The target was ferrous iron transport protein A from bacteria, and the binder was a nanobody, with each chain numbered sequentially.

Target sequence: MGDGLRSGDGLRSLAVGERASVIGFKEGTKHYRQKLLAMGLTPGAEITVVRVAPLGDPVEIKVRGFSLSLRKDEADALKIERLAP

Starting nanobody: QVQLQESGGGLVQPGGSLRLSCAASGSVSSIDVAGWYRQAPGKQREPVAISRLGEKDSYAEPVKGRFTISRDNAQNKVYLQMNSLKPEDTAVYYCWLLGPGETPVSWGQGTQVTVSS

Computed backbone of the complex, before any changes:
Amino acid sequence: MGDGLRSGDGLRSLAVGERASVIGFKEGTKHYRQKLLAMGLTPGAEITVVRVAPLGDPVEIKVRGFSLSLRKDEADALKIERLAP
Amino acid sequence: QVQLQESGGGLVQPGGSLRLSCAASGSVSSIDVAGWYRQAPGKQREPVAISRLGEKDSYAEPVKGRFTISRDNAQNKVYLQMNSLKPEDTAVYYCWLLGPGETPVSWGQGTQVTVSS
Repeated sequence: MGDGLRSGDGLRSLAVGERASVIGFKEGTKHYRQKLLAMGLTPGAEITVVRVAPLGDPVEIKVRGFSLSLRKDEADALKIERLAP
Repeated sequence: QVQLQESGGGLVQPGGSLRLSCAASGSVSSIDVAGWYRQAPGKQREPVAISRLGEKDSYAEPVKGRFTISRDNAQNKVYLQMNSLKPEDTAVYYCWLLGPGETPVSWGQGTQVTVSS
């Protein structure tokens, strides 16, 4: 159980291999928005979690055919929606 | 603010090679994230190659093994070596550079690559 009220709505809460869609960016994260958009993390993009390091930083994902490593703050800036298997 | 200038595009036959160059016109002492993007007619701009300081380079699947991103941080230049070109590589190619910090990104005008018989 833990303190996971926030874990279900963030990228770092996904299991390895789980798919999600980017639906936007969290409030207060404007300065990460340009970087994430430029790396292909646009609304509607599908992502797959490849690896989550033991401390949740970095998170490796696959998006648009790329493997990208996201830092904790970058990963936490994304709003995502899980996709069915 | 960093302004970007792409060059090196042109018309080439399938199987050919081109080397794209990207020069920053602003003061950028180093490049944290460097990328090449392309936009084919009627399609959205898509990433092609991304180099992140301290990480291994990433490539889009259609270009993996054929394209190589490289950089010269001392001169604030980034290159894209494109080998074994195919007609589907036809697009306007743009570079994108982000130095340390949160400097706003400005797209350049791009350089046209046309692969045709």

Every structure and every effect on binding described here was predicted by computer, and none was measured.

The first design carried I50K+R52S in CDR2 and ranked lower than the starting nanobody. Binder I50 had rested against a hydrophobic patch formed by target M39, F66 and L68. Binder R52 had made a hydrogen bond to the backbone of target S69 and a salt bridge with E74, while lying near the like charges of K35 and R71. The variant could not be placed reliably on the target. Lysine probably suited the oily patch poorly, and serine was short for arginine's contacts, but the two effects could not be separated.

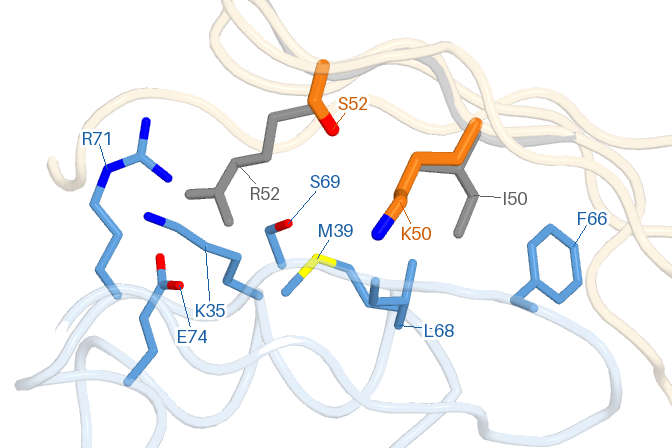
I50K+R52S laid onto the earlier pose near target M39, F66, S69 and E74, with old side chains gray, new ones orange and target residues blue. Only one of the repeated predictions is pictured each time, with dashes for its possible hydrogen bonds; a bond that most other predictions lack is treated as absent in the text.

With I50S+P104F, the modelled interface deteriorated. Serine put a small polar group where binder I50 had covered target M39, F66 and L68, while phenylalanine replaced a CDR3 proline that had only grazed target Q34. No dependable binding mode emerged. Lost hydrophobic contact was a plausible cause, though the added ring may have contributed.

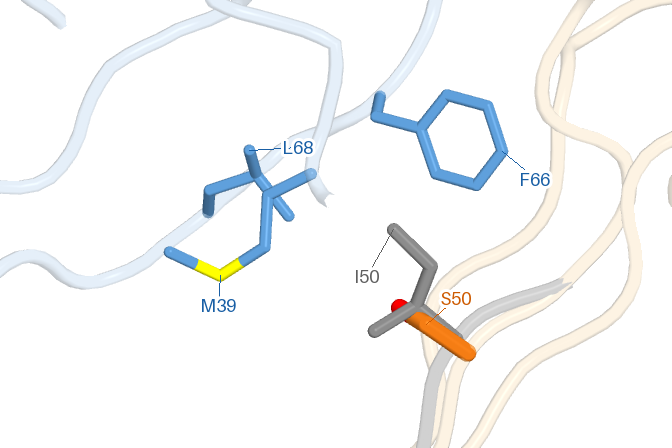
I50S laid onto the earlier pose beside target M39, F66 and L68.

Predicted affinity was lower for I50V+S58Y. Valine kept binder position 50 hydrophobic but was one carbon shorter. In CDR2, binder S58 had lain against target F66 and hydrogen-bonded to the backbone of S67, a close approach that may have left little room for tyrosine. The position of this variant on the target was uncertain, and either edit could have been responsible.

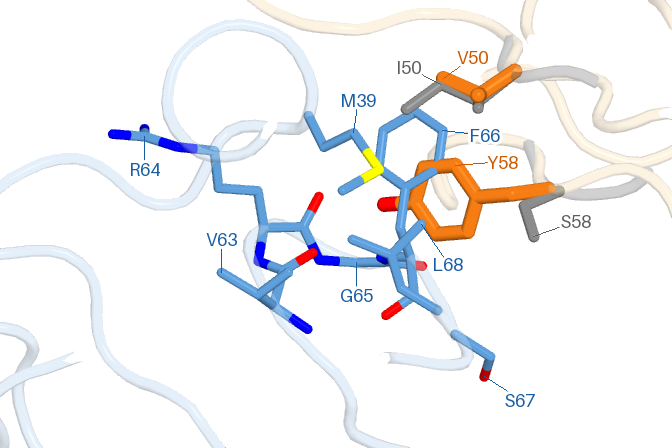
I50V+S58Y laid onto the earlier pose near target M39, F66, S67 and L68.

R52Y+T103R ranked lower than the running best, which was still the starting nanobody. Tyrosine gave up the charge that had paired binder R52 with target E74. In CDR3, arginine replaced a threonine at the fringe of target Q34, adding positive charge near a helix that already carried K35. Either change might have been unwelcome, but the predicted arrangement was too doubtful to show new contacts.

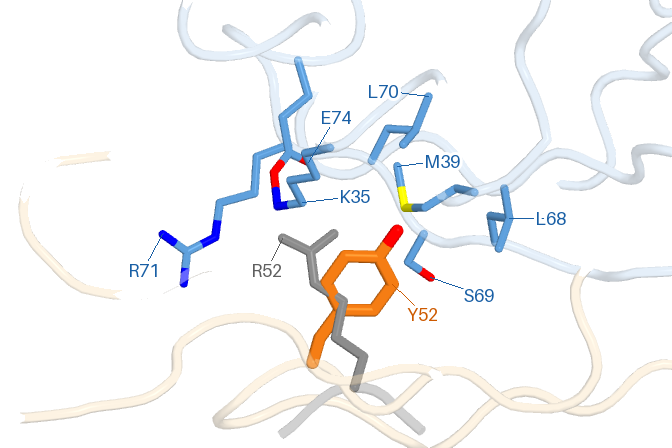
R52Y near target K35, M39, S69, R71 and E74.

L53G+W96Y left the ranking about the same and was not kept. Binder position 53, in CDR2, only skimmed target R71 as either leucine or glycine. In CDR3, binder W96 had leaned on target A38, which the smaller tyrosine scarcely reached. This suggested that neither original side chain was indispensable.

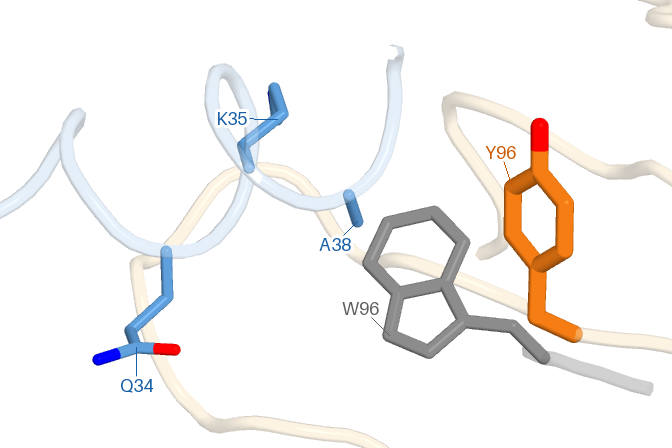
W96Y beside target Q34, K35 and A38.

The modelled interface deteriorated with R52Y+V105I. Binder V105, in CDR3, had only brushed target Q34, and isoleucine was a modest enlargement. Again the complex was poorly defined. Since R52Y had now fared badly with two different partners, the likelier explanation was that a rigid ring could not replace the binder arginine's flexible reach toward target S69 and E74.

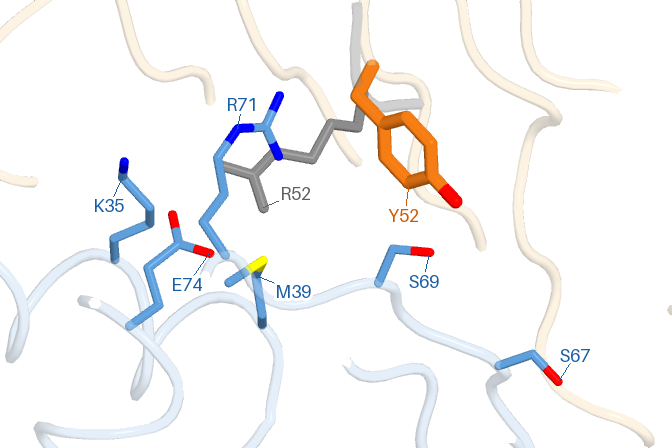
R52Y laid onto the earlier pose near target K35, S69, R71 and E74.

For E55V+E102A, predicted affinity was essentially unchanged, and the running best stayed in place. Valine at binder position 55 in CDR2 touched target S69 as glutamate had, while alanine at 102 in CDR3 lost most of the contact with target H31. Neither glutamate had formed a salt bridge, which may explain why both charges could go at little cost.

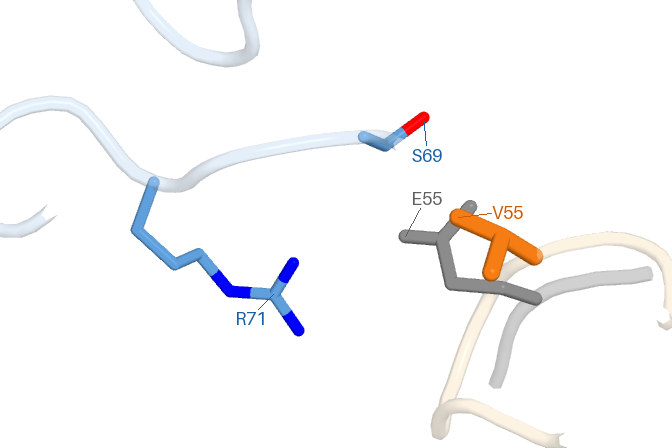
E55V beside target S69 and R71.

R52W+L98D ranked lower. Tryptophan brought another large ring to binder position 52, removing the salt bridge with target E74. In CDR3, binder L98 had lain along target K35, whose side chain offers a hydrocarbon stretch as well as a charged tip. Aspartate could in principle have paired with that tip, but no trustworthy complex was predicted to support the idea.

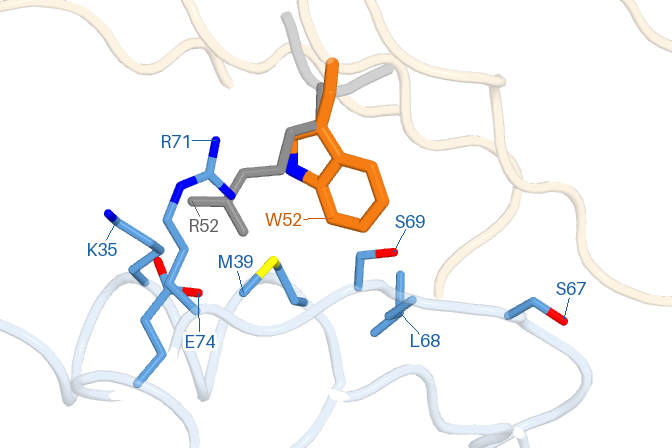
R52W laid onto the earlier pose near target K35, M39, S69 and E74.

E55K+L98R gave a lower predicted affinity. Binder E55 had touched target S69, close to R71, and binder L98 had touched target K35, so both edits introduced positive charge near basic residues. Repulsion was a reasonable guess, as was the loss of leucine's nonpolar contact, although the variant's placement was too uncertain to confirm either.

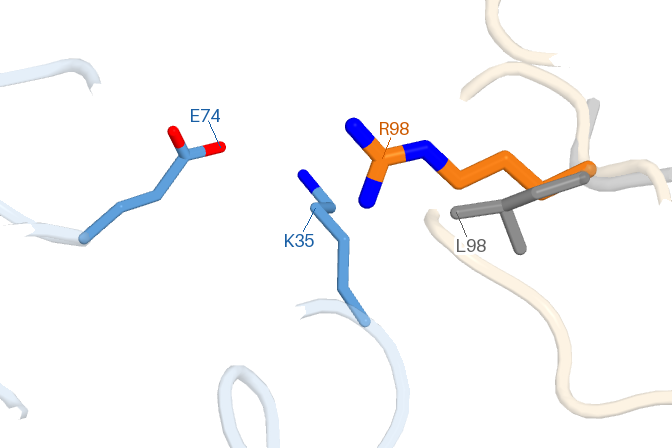
L98R laid onto the earlier pose near target K35 and E74.

After S58W+E102Q, the modelled interface deteriorated and had no well-defined geometry. Binder E102, next to target H31, had already given way to alanine without evident harm, so glutamine seemed the lesser suspect. More probably, tryptophan crowded the spot where binder S58 met target F66 and the S67 backbone.

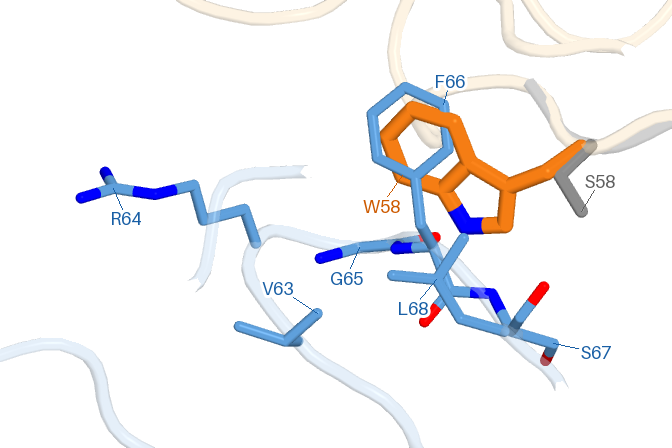
S58W laid onto the earlier pose near target R64, F66 and S67.

R52Q+E55F ranked higher and became the running best. Binder Q52 kept the hydrogen bond to the backbone of target S69, added one to K35 and settled against M39. The salt bridge with target E74 was gone, but so was the like-charge clash with K35 and R71. Binder F55 extended its position's contact from target S69 alone to P58 and R71 as well. Elsewhere, binder V105 closed in on target Q34 and A38. A neutral, flexible hydrogen bonder and a broad ring apparently suited this surface, though the share of each edit was unknown.

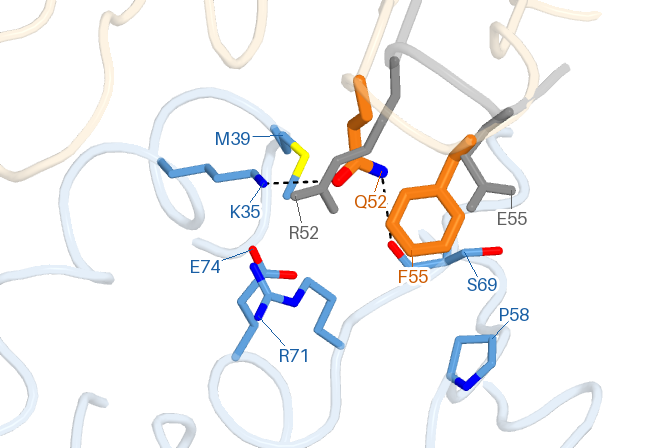
R52Q+E55F among target K35, M39, P58, S69, R71 and E74.

Built on that design, Q52W+L98R had a far lower predicted affinity. It removed the binder glutamine that had bonded to target K35 and S69, and exchanged the leucine beside K35 for a like charge. The nanobody no longer had a credible position on the target. Both substitutions had appeared in earlier lower-ranking designs, and both may have done harm here.

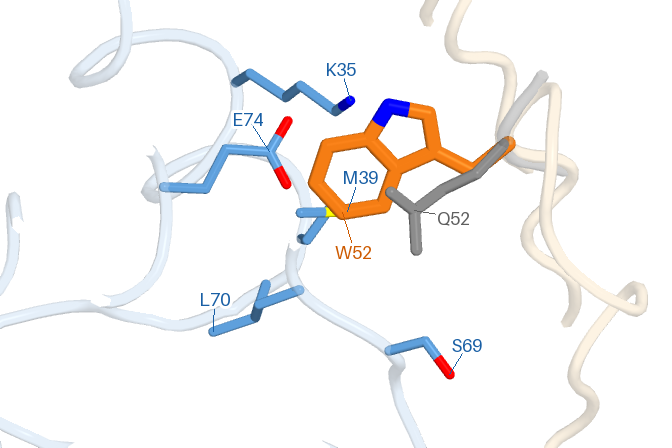
Q52W laid onto the earlier pose near target K35, M39, S69 and E74.

With T103S+P104T in CDR3, the modelled interface improved greatly, and both edits were carried into the running best. Binder T103 had made only glancing contact with target Q34, whereas S103 sat against H31. Binder T104 stayed as marginal to Q34 as the proline had been. Nearby, the backbone of binder V105 gained a hydrogen bond to target Q34, and binder W96 reached target M39, although binder Q52 lost its bond to K35. Removing proline's ring and threonine's branch may have let the loop fit the target helix more closely, so the benefit seemed largely indirect.

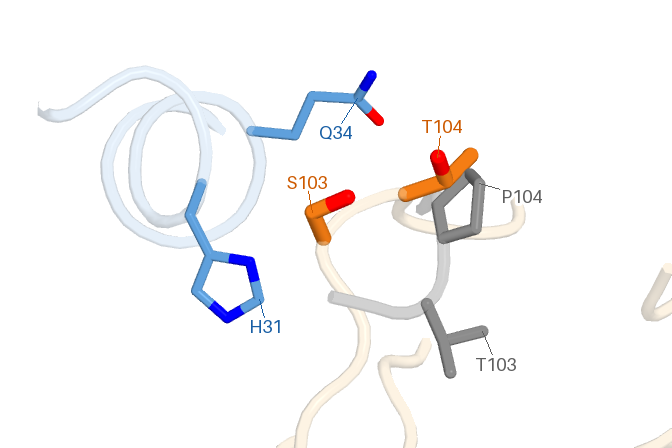
T103S+P104T beside target H31 and Q34, with the old binder laid onto the new pose.

S30I+V33A, in CDR1, ranked about level with the running best and was not adopted. Binder position 30 had no lasting contact with the target before or after. Binder V33 had touched target K35 and M39, while alanine reached only K35. The hydrogen bond from binder Q52 to K35 returned, perhaps offsetting that small loss.

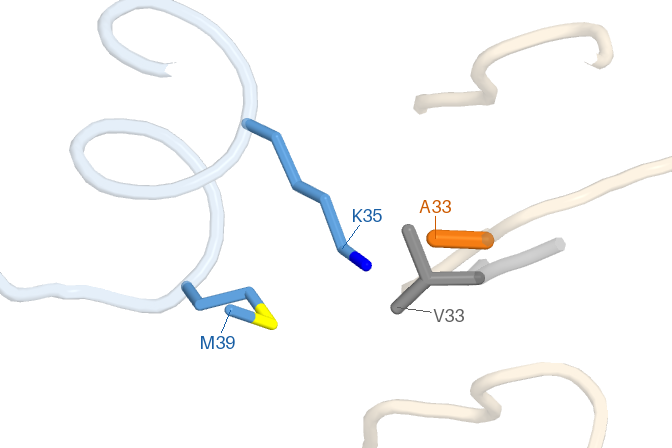
V33A beside target K35 and M39.

Q52T+G101L ranked far lower and yielded no reliable complex. Threonine was polar like binder Q52, but shorter and branched, and may have been unable to reach both target M39 and the S69 backbone. Binder G101 had made no consistent target contact, yet replacing a glycine could have distorted CDR3.

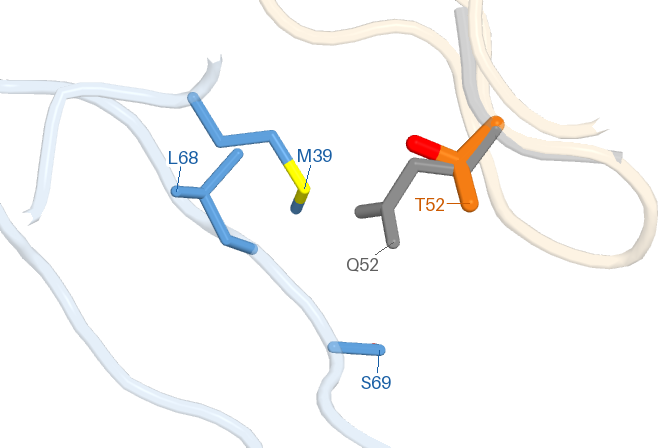
Q52T laid onto the earlier pose near target M39, L68 and S69.

The modelled interface deteriorated sharply with S58F+Y59R in CDR2. Phenylalanine lacked the hydroxyl of binder S58, the residue that had bonded to the backbone of target S67. Arginine replaced a tyrosine that had lightly touched target G65 and F66, not far from the positive R64. The resulting placement was unreliable, but the outcome matched those of the other designs with an aromatic ring at binder position 58.

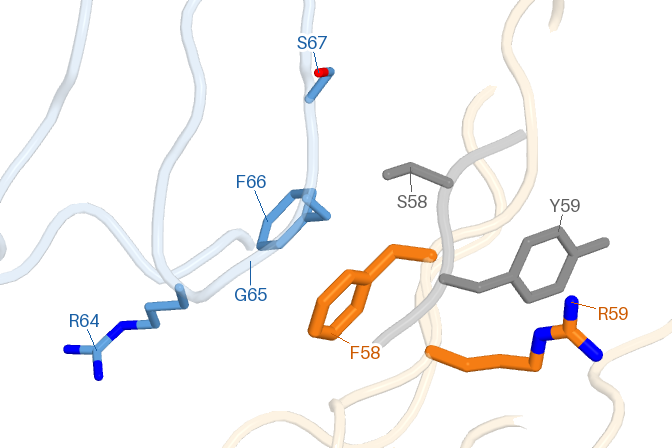
S58F+Y59R near target R64, G65, F66 and S67.

The best design overall combined R52Q+E55F+T103S+P104T. It ranked far higher than the starting nanobody, and its interface was predicted with moderate confidence.

Final nanobody: QVQLQESGGGLVQPGGSLRLSCAASGSVSSIDVAGWYRQAPGKQREPVAISQLGFKDSYAEPVKGRFTISRDNAQNKVYLQMNSLKPEDTAVYYCWLLGPGESTVSWGQGTQVTVSS

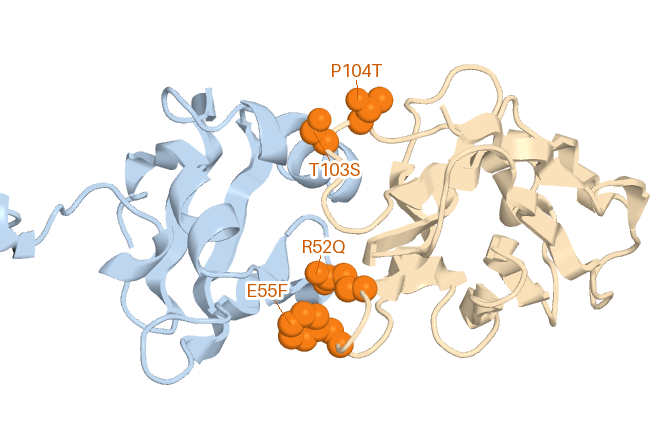
The whole final complex, with the target pale blue, the binder pale orange and the side chains that differ from the start as orange spheres.

Taken together, the predictions favored a binder that covered the target's hydrophobic M39, F66 and L68 and the helical face from H31 to A38. Binder I50, with framework P47 and A60, supplied nonpolar contact around target F66. Binder V33, Y37, W96, L98, V105 and W107 lined the helix, where binder D32 also formed a salt bridge with target K35. Along the target's strand, the predictions favored neutral hydrogen bonders of suitable length: a small serine at binder 58 for the S67 backbone and glutamine at 52 for the S69 backbone. They also favored phenylalanine at binder 55 against target P58, S69 and R71, and serine and threonine at binder 103 and 104 beside the helix.

Because edits came in pairs, the warnings were inferences. The predictions argued against smaller or charged replacements for binder I50, aromatic rings or short side chains at 52, bulky rings at 58, either charge at 98, and added positive charge near target K35 and R71.